The target was an anti-sigma factor antagonist from Streptomyces. Its binding site combined a largely nonpolar surface, formed by helices, with neighboring loops that carried several acidic residues.

Target sequence: MPDRDLTVTLRPHPAGPFLLEVSGELDHHTADRMREALNELPRDRGTAVVIDLSGLVYCDSSGITVLITAYHLTQSLGGSLALAGLDDDIMRVFGIVGLDQIFAFYDSVEEAVAALSG

The starting design was a 64-residue minibinder that met this site with three helices: SEKRFMILLKVLNEITSDEGLEEQIRYIEEKLKNPKLSERRREGYARFKRDVERILEYKRKYGN

All structures and changes in binding described here came from computation, not from experiment. Each variant was compared with its parent sequence, the best design up to that point. Target residues are marked as such, and all others belong to the binder.

The first variant was R4D+R47N. R4, in helix 1, lay against target T65, and R47, in helix 3, against target H28. Predicted affinity rose sharply, and this became the parent sequence. D4 kept the contact with target T65 and added a salt bridge to target R35, while N47 hardly reached the target. Replacing a positive charge with a negative one beside an arginine probably helped, although the two mutations were not tested separately.

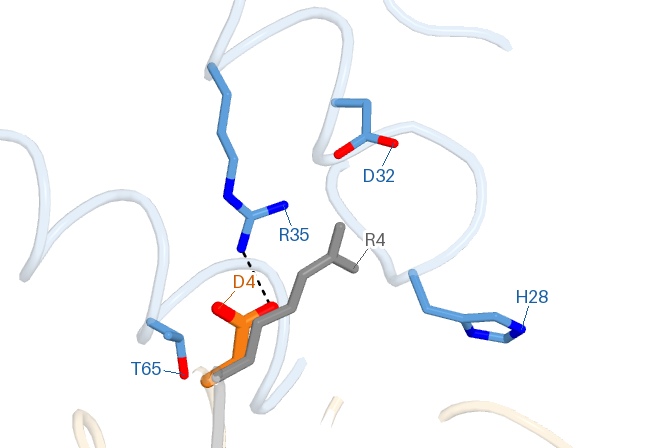
R4D near target R35 and T65, with the old side chain in gray, the new one in orange and target residues in blue. Each close-up shows one of several predicted models, with close polar atoms joined by dashes; only those that persist from model to model count as bonds in the text.

V11F+I15Y enlarged two side chains in helix 1. V11 touched target I68 and I102, while I15 rested on target G98, L99, Q101 and I102, with a backbone hydrogen bond to the glutamine. The variant ranked lower. F11 reached target G98 and L99, but Y15 lost both contacts and the hydrogen bond, and L8 left target I64. The rings may have been too bulky for the helix to sit closely.

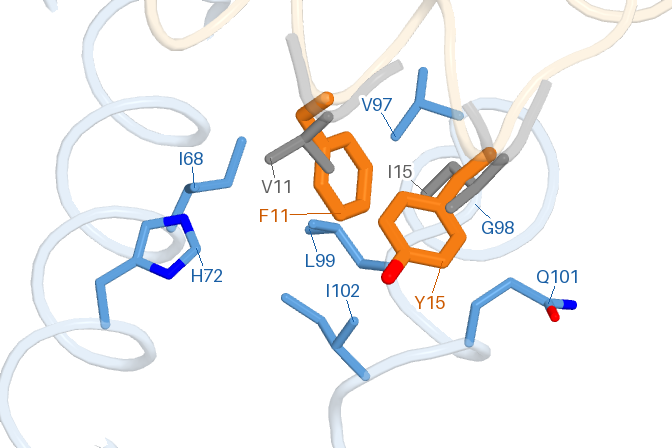
V11F+I15Y beside target I68, G98, L99, Q101 and I102.

In helix 3, R40Q+E43D+Y45W altered residues facing the target's loops. R40 formed a salt bridge with target D27, hydrogen-bonded to the backbone of target R4 and touched target H29. E43 lay against target H28, and Y45 against target Y58, with a backbone hydrogen bond. The predicted effect was strongly negative. Q40 and D43 made little contact, and W45 touched target Y58 and V93 without the hydrogen bond. The lost polar pairings probably outweighed a new salt bridge from E23 to target R92.

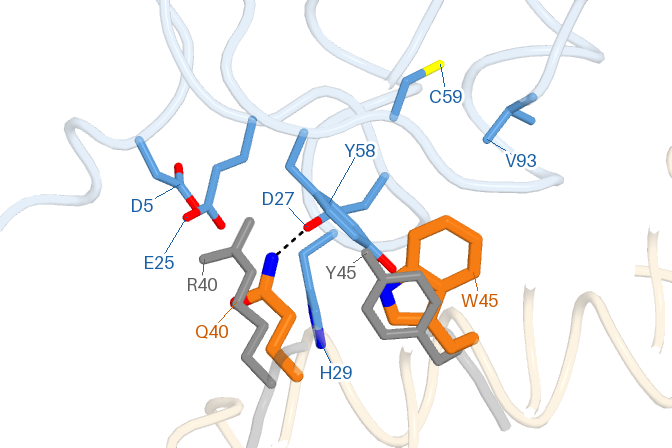
R40Q and Y45W with target D5, E25, D27, H29, Y58 and V93.

R40L+E43G replaced the same arginine at target D27 and glutamate at target H28, leaving Y45 intact. Predicted affinity fell steeply. L40 settled against target E25, V57 and Y58, and R41 exchanged its salt bridge with target E25 for one with target D89. Leucine could pack here but offered no charge to the acidic loops, a likely part of the cost.

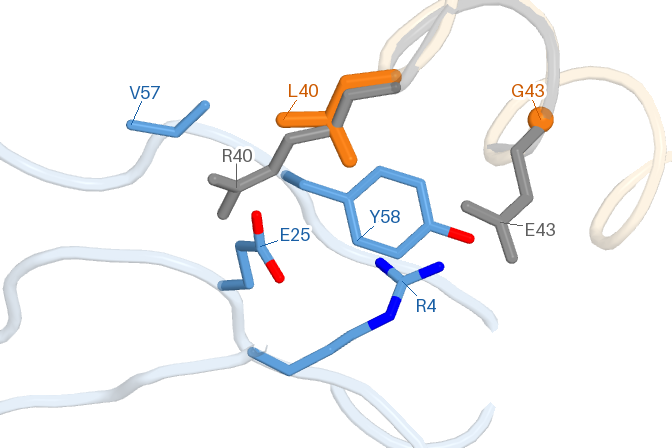
R40L+E43G near target R4, E25, V57 and Y58, with the old binder superimposed on the new pose.

G20S+Q24E changed helix 2, where G20 grazed target I96 and Q24 lay on target I96 and V97. The pair was predicted to be very damaging. Both new residues kept much the same contacts, and although F48 lost touch with target D60, the contacts did not readily explain so large an effect. One possibility was the cost of stripping water from a charged glutamate beside nonpolar side chains.

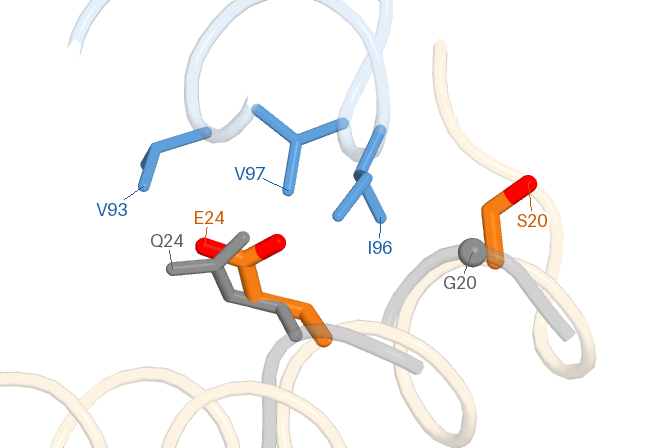
G20S+Q24E beside target V93, I96 and V97.

I7S+R41M involved two helices. I7 packed against target T65 and I68, while R41 formed a salt bridge with target E25 and leaned on target Y58. This variant ranked far lower. S7 only brushed target T65, M41 only brushed target V57, and Y45 lost its backbone hydrogen bond. Either the reduced nonpolar packing or the missing charge pair could have been responsible.

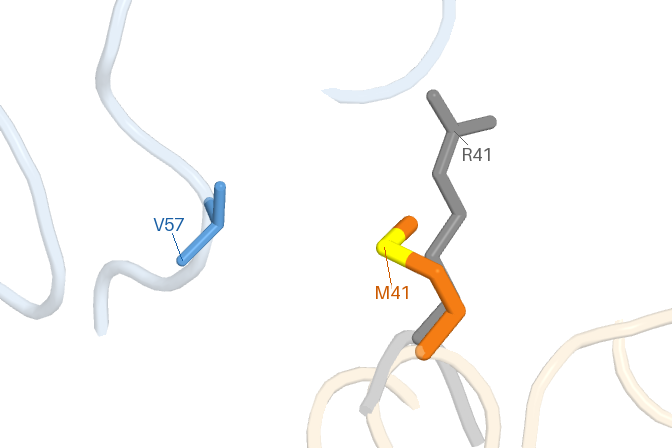
R41M near target V57, with the old binder superimposed on the new pose.

L8A+E43D shortened L8, which touched target I64, and E43, which touched target H28. The change was expected to hurt badly. The binder could not be placed reliably on the target, so no new contacts could be assigned. Alanine may have left a gap in the nonpolar face of helix 1, but its effect could not be separated from that of E43D.

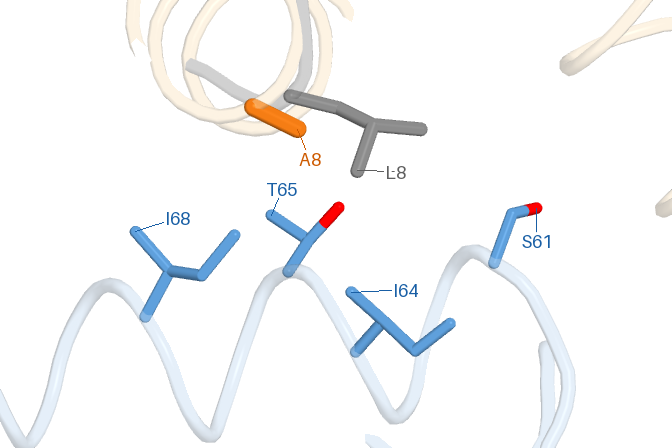
L8A with target S61, I64, T65 and I68.

Y27V+F48W exchanged two aromatic residues. Y27, in helix 2, lay across target R92, V93 and I96, and F48, in helix 3, sat among target D60, S61, I64 and V93. Predicted affinity rose, and both mutations entered the parent sequence. W48 kept the same partners, whereas V27 made only glancing contact. The larger ring may have filled the space better once the tyrosine was gone, but the contacts alone did not account for the gain.

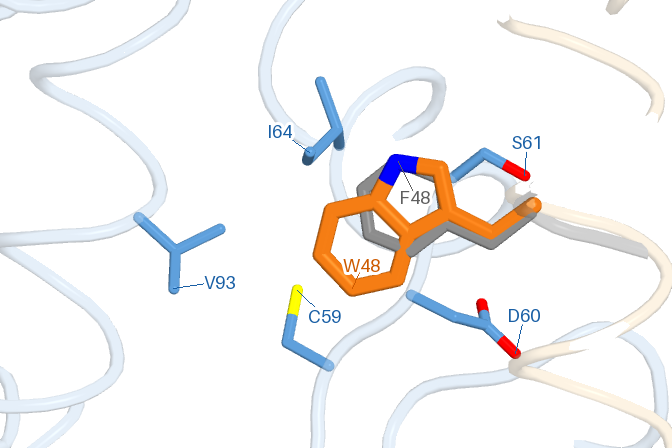
F48W among target C59, D60, S61, I64 and V93.

R41Y+N47Q+D51Y ran along helix 3. R41 paired with target E25 and touched target Y58, N47 skimmed target S61, and D51 hydrogen-bonded to that serine. The result was a large fall in predicted affinity. Q47 gained hydrogen bonds to target S61, while Y51 merely rested against it. The binder shifted, with Y41 meeting target D87, D89 and I90, and both I15 and T16 lost their hydrogen bonds. The new contacts apparently did not repay those given up.

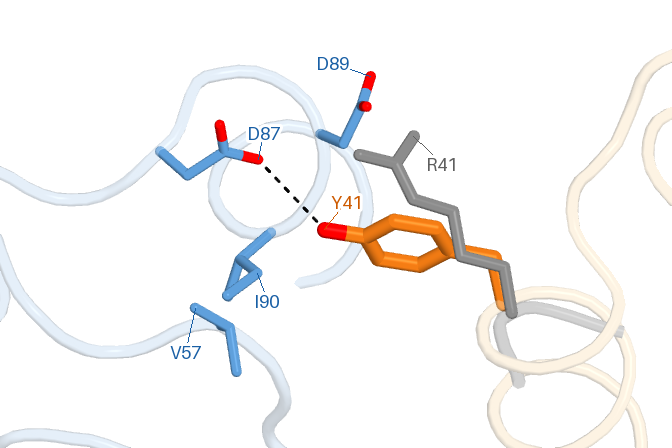
R41Y with target V57, D87, D89 and I90, with the old binder superimposed on the new pose.

R40V+D51Y removed two charges. In this parent sequence, R40 formed salt bridges with target D5 and D27, and D51 hydrogen-bonded to target S61. The variant ranked much lower, and its position on the target was too uncertain to interpret. The result fitted a need for positive charge at position 40, though the bulky Y51 may also have contributed.

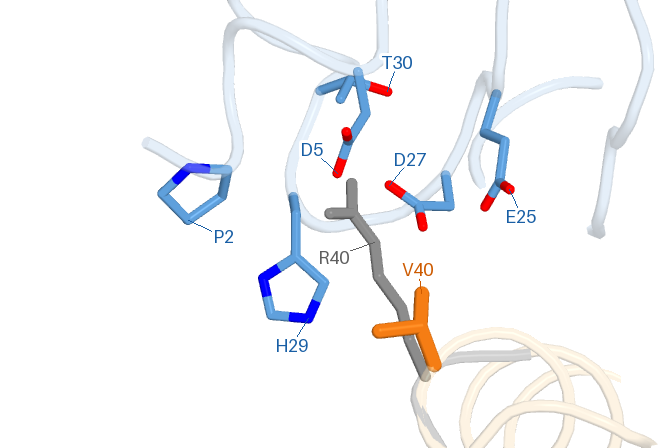
R40V near target D5, E25, D27 and H29, with the variant superimposed on the earlier pose.

Q24M+E30G returned to helix 2, where Q24 touched target V97 and E30 had no stable target partner. These mutations were predicted to be tolerated, with about equal affinity, and the parent sequence was retained. M24 spread over target V93, I96 and V97, G30 stayed out of contact, and both V11 and I15 lost target I102. Gains and losses in packing may have cancelled.

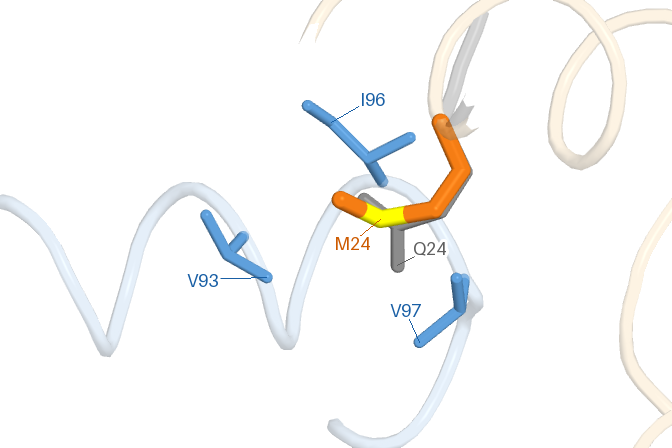
Q24M against target V93, I96 and V97.

S17P+Q24V+W48F combined a loop mutation with two at the interface. S17 made no lasting target contact, Q24 touched target V97, and W48 sat among target D60, S61, I64 and V93. The combination was predicted to be advantageous and became the parent sequence. P17 remained clear of the target, V24 met target I96, and F48 kept the tryptophan's partners. Proline may have stiffened the loop, and valine may have suited its nonpolar neighbor, but no single mutation could be credited.

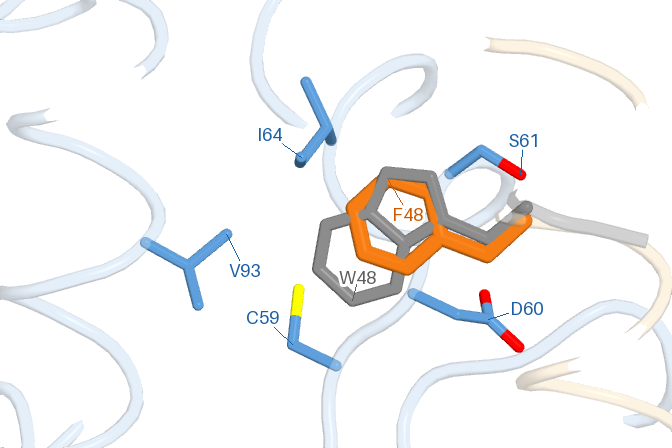
W48F among target C59, D60, S61, I64 and V93.

I7E+T16M replaced I7, which lay on target T65 and I68, and the loop residue T16, which touched target V97 and hydrogen-bonded to its backbone. Predicted affinity dropped sharply, and no dependable arrangement of the complex emerged. Glutamate would bring charge to a partly nonpolar patch, and methionine lacks threonine's hydroxyl group, so either could have been costly.

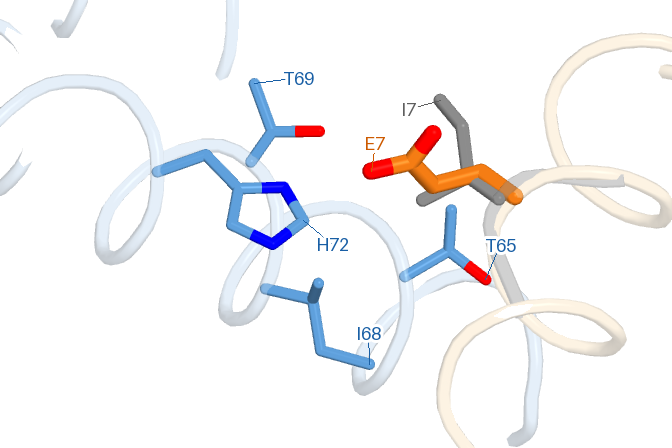
I7E beside target T65, I68, T69 and H72.

I7E+F48L paired the same mutation beside target T65 and I68 with a change to the ring that touched target D60, S61, I64 and V93. The predicted effect was large and negative. E7 retained only target T65, L48 retained only target D60, and I15 lost its hydrogen bond. Both mutated positions had given up their nonpolar partners, which probably explained the decline.

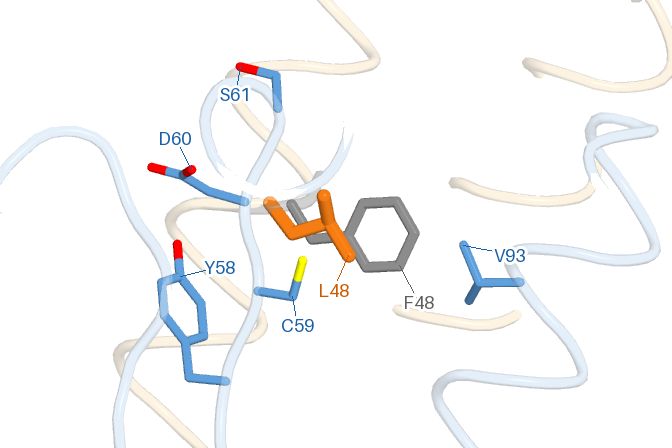
F48L near target Y58, D60, S61 and V93, with the old binder superimposed on the new pose.

D4Y+V11H+I15L followed the binding face of helix 1. D4 paired with target R35, V11 touched target I68 and I102, and I15 lay on target L99 and Q101. The set was expected to hurt considerably. H11 added a hydrogen bond to target H72 and L15 preserved the backbone bond to target Q101, but Y4 could only lean on target R35. The lost salt bridge and a polar histidine between target isoleucines were plausible causes.

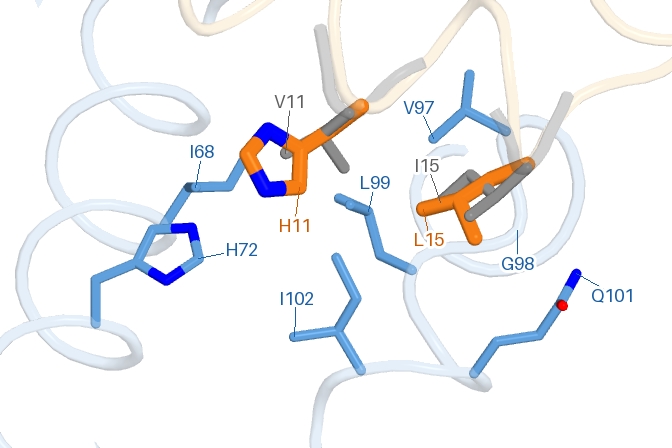
V11H and I15L with target I68, H72, G98, Q101 and I102.

In I7A+V11S+K31R, the first two mutations trimmed residues that shared target I68, and the third replaced a lysine that formed a salt bridge with target D89. Predicted affinity fell. A7 and S11 scarcely reached the target, while R31 hydrogen-bonded to the backbone of target D89 in place of the salt bridge. The small side chains probably left too much nonpolar surface uncovered.

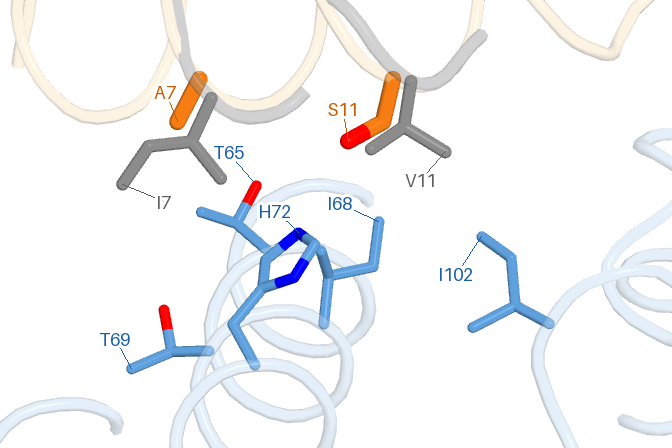
I7A and V11S facing target T65, I68, H72 and I102.

Y45H+F48W changed two rings in helix 3, where Y45 lay on target Y58 and F48 touched target D60, S61, I64 and V93. The variant ranked far below the parent sequence. H45 kept the tyrosine's contacts and added a hydrogen bond to target Y58, but W48 lost target D60 and helix 1 lost some packing. Since tryptophan had appeared in an earlier gain, the cost may have come from H45 or from the different surroundings of W48.

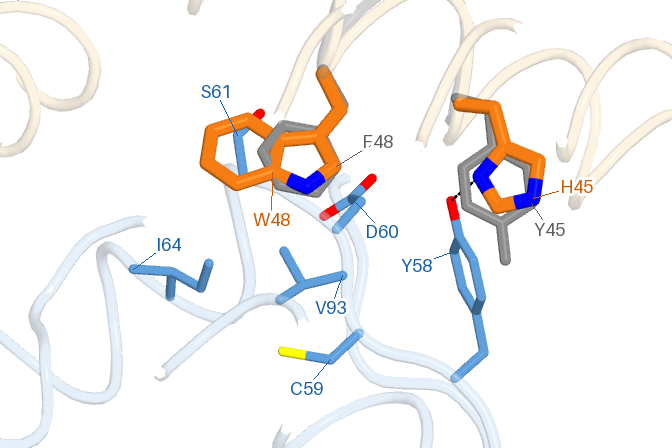
Y45H+F48W with target Y58, D60, S61, I64 and V93.

E23D+D51E altered the length of two acidic side chains. E23 rested on target I96, and D51 hydrogen-bonded to target S61. Predicted affinity was essentially unchanged, and the parent sequence stood. D23 drew back from target I96, while E51 kept the hydrogen bond, suggesting that exact length mattered little at these positions.

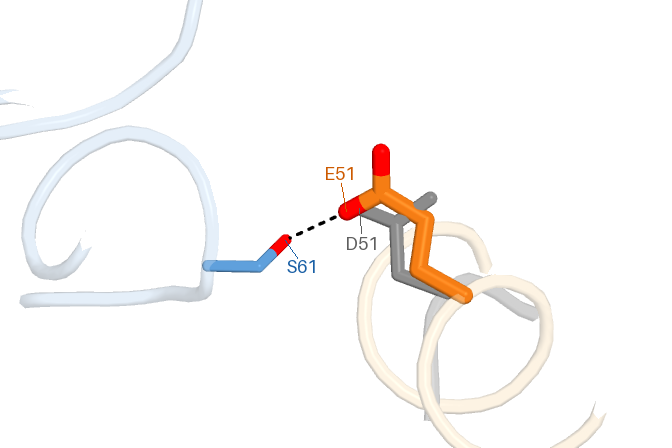
D51E beside target S61.

The best design overall carried R4D+S17P+Q24V+Y27V+R47N, with position 48 back at its original phenylalanine. It ranked far higher than the starting design, and its interface was predicted with confidence.

Final sequence: SEKDFMILLKVLNEITPDEGLEEVIRVIEEKLKNPKLSERRREGYANFKRDVERILEYKRKYGN

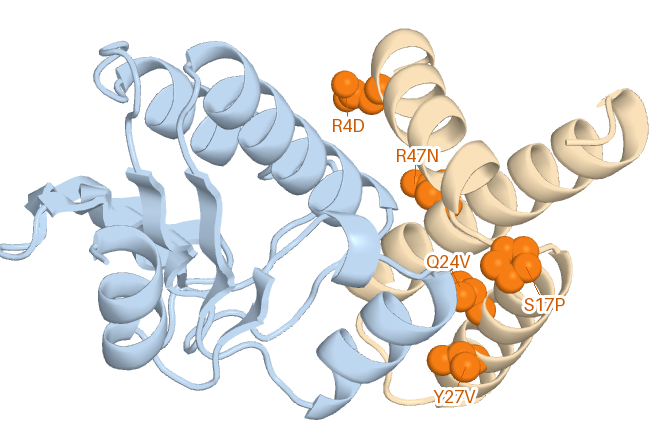
The final complex, with the target in pale blue, the binder in pale orange and side chains that differ from the start as orange spheres.

For this target, the predictions favored a closely fitted nonpolar center flanked by complementary charges, although every variant combined mutations and individual preferences remained inferences. In helix 1, medium-sized aliphatic residues at positions 7, 8, 11, 12 and 15 covered target I64, I68, V97, L99 and I102. An aromatic ring at position 48 reached target I64 and V93, and an uncharged residue at 24 suited target I96 and V97. Around this center, the favored designs placed an acid at position 4 opposite target R35, and arginines at 40 and 41 opposite target D5, E25 and D27. They also kept hydrogen bonds linking I15, T16, Y45 and D51 to target Q101, V97, Y58 and S61, respectively.

The predictions argued against removing either arginine, putting small or polar residues at 7, 8 or 11, or placing large rings at 11 and 15 together. Glutamate at 24, a shorter residue at 43, replacement of Y45, leucine at 48 and tyrosine at 51 likewise appeared only in variants with much lower predicted affinity.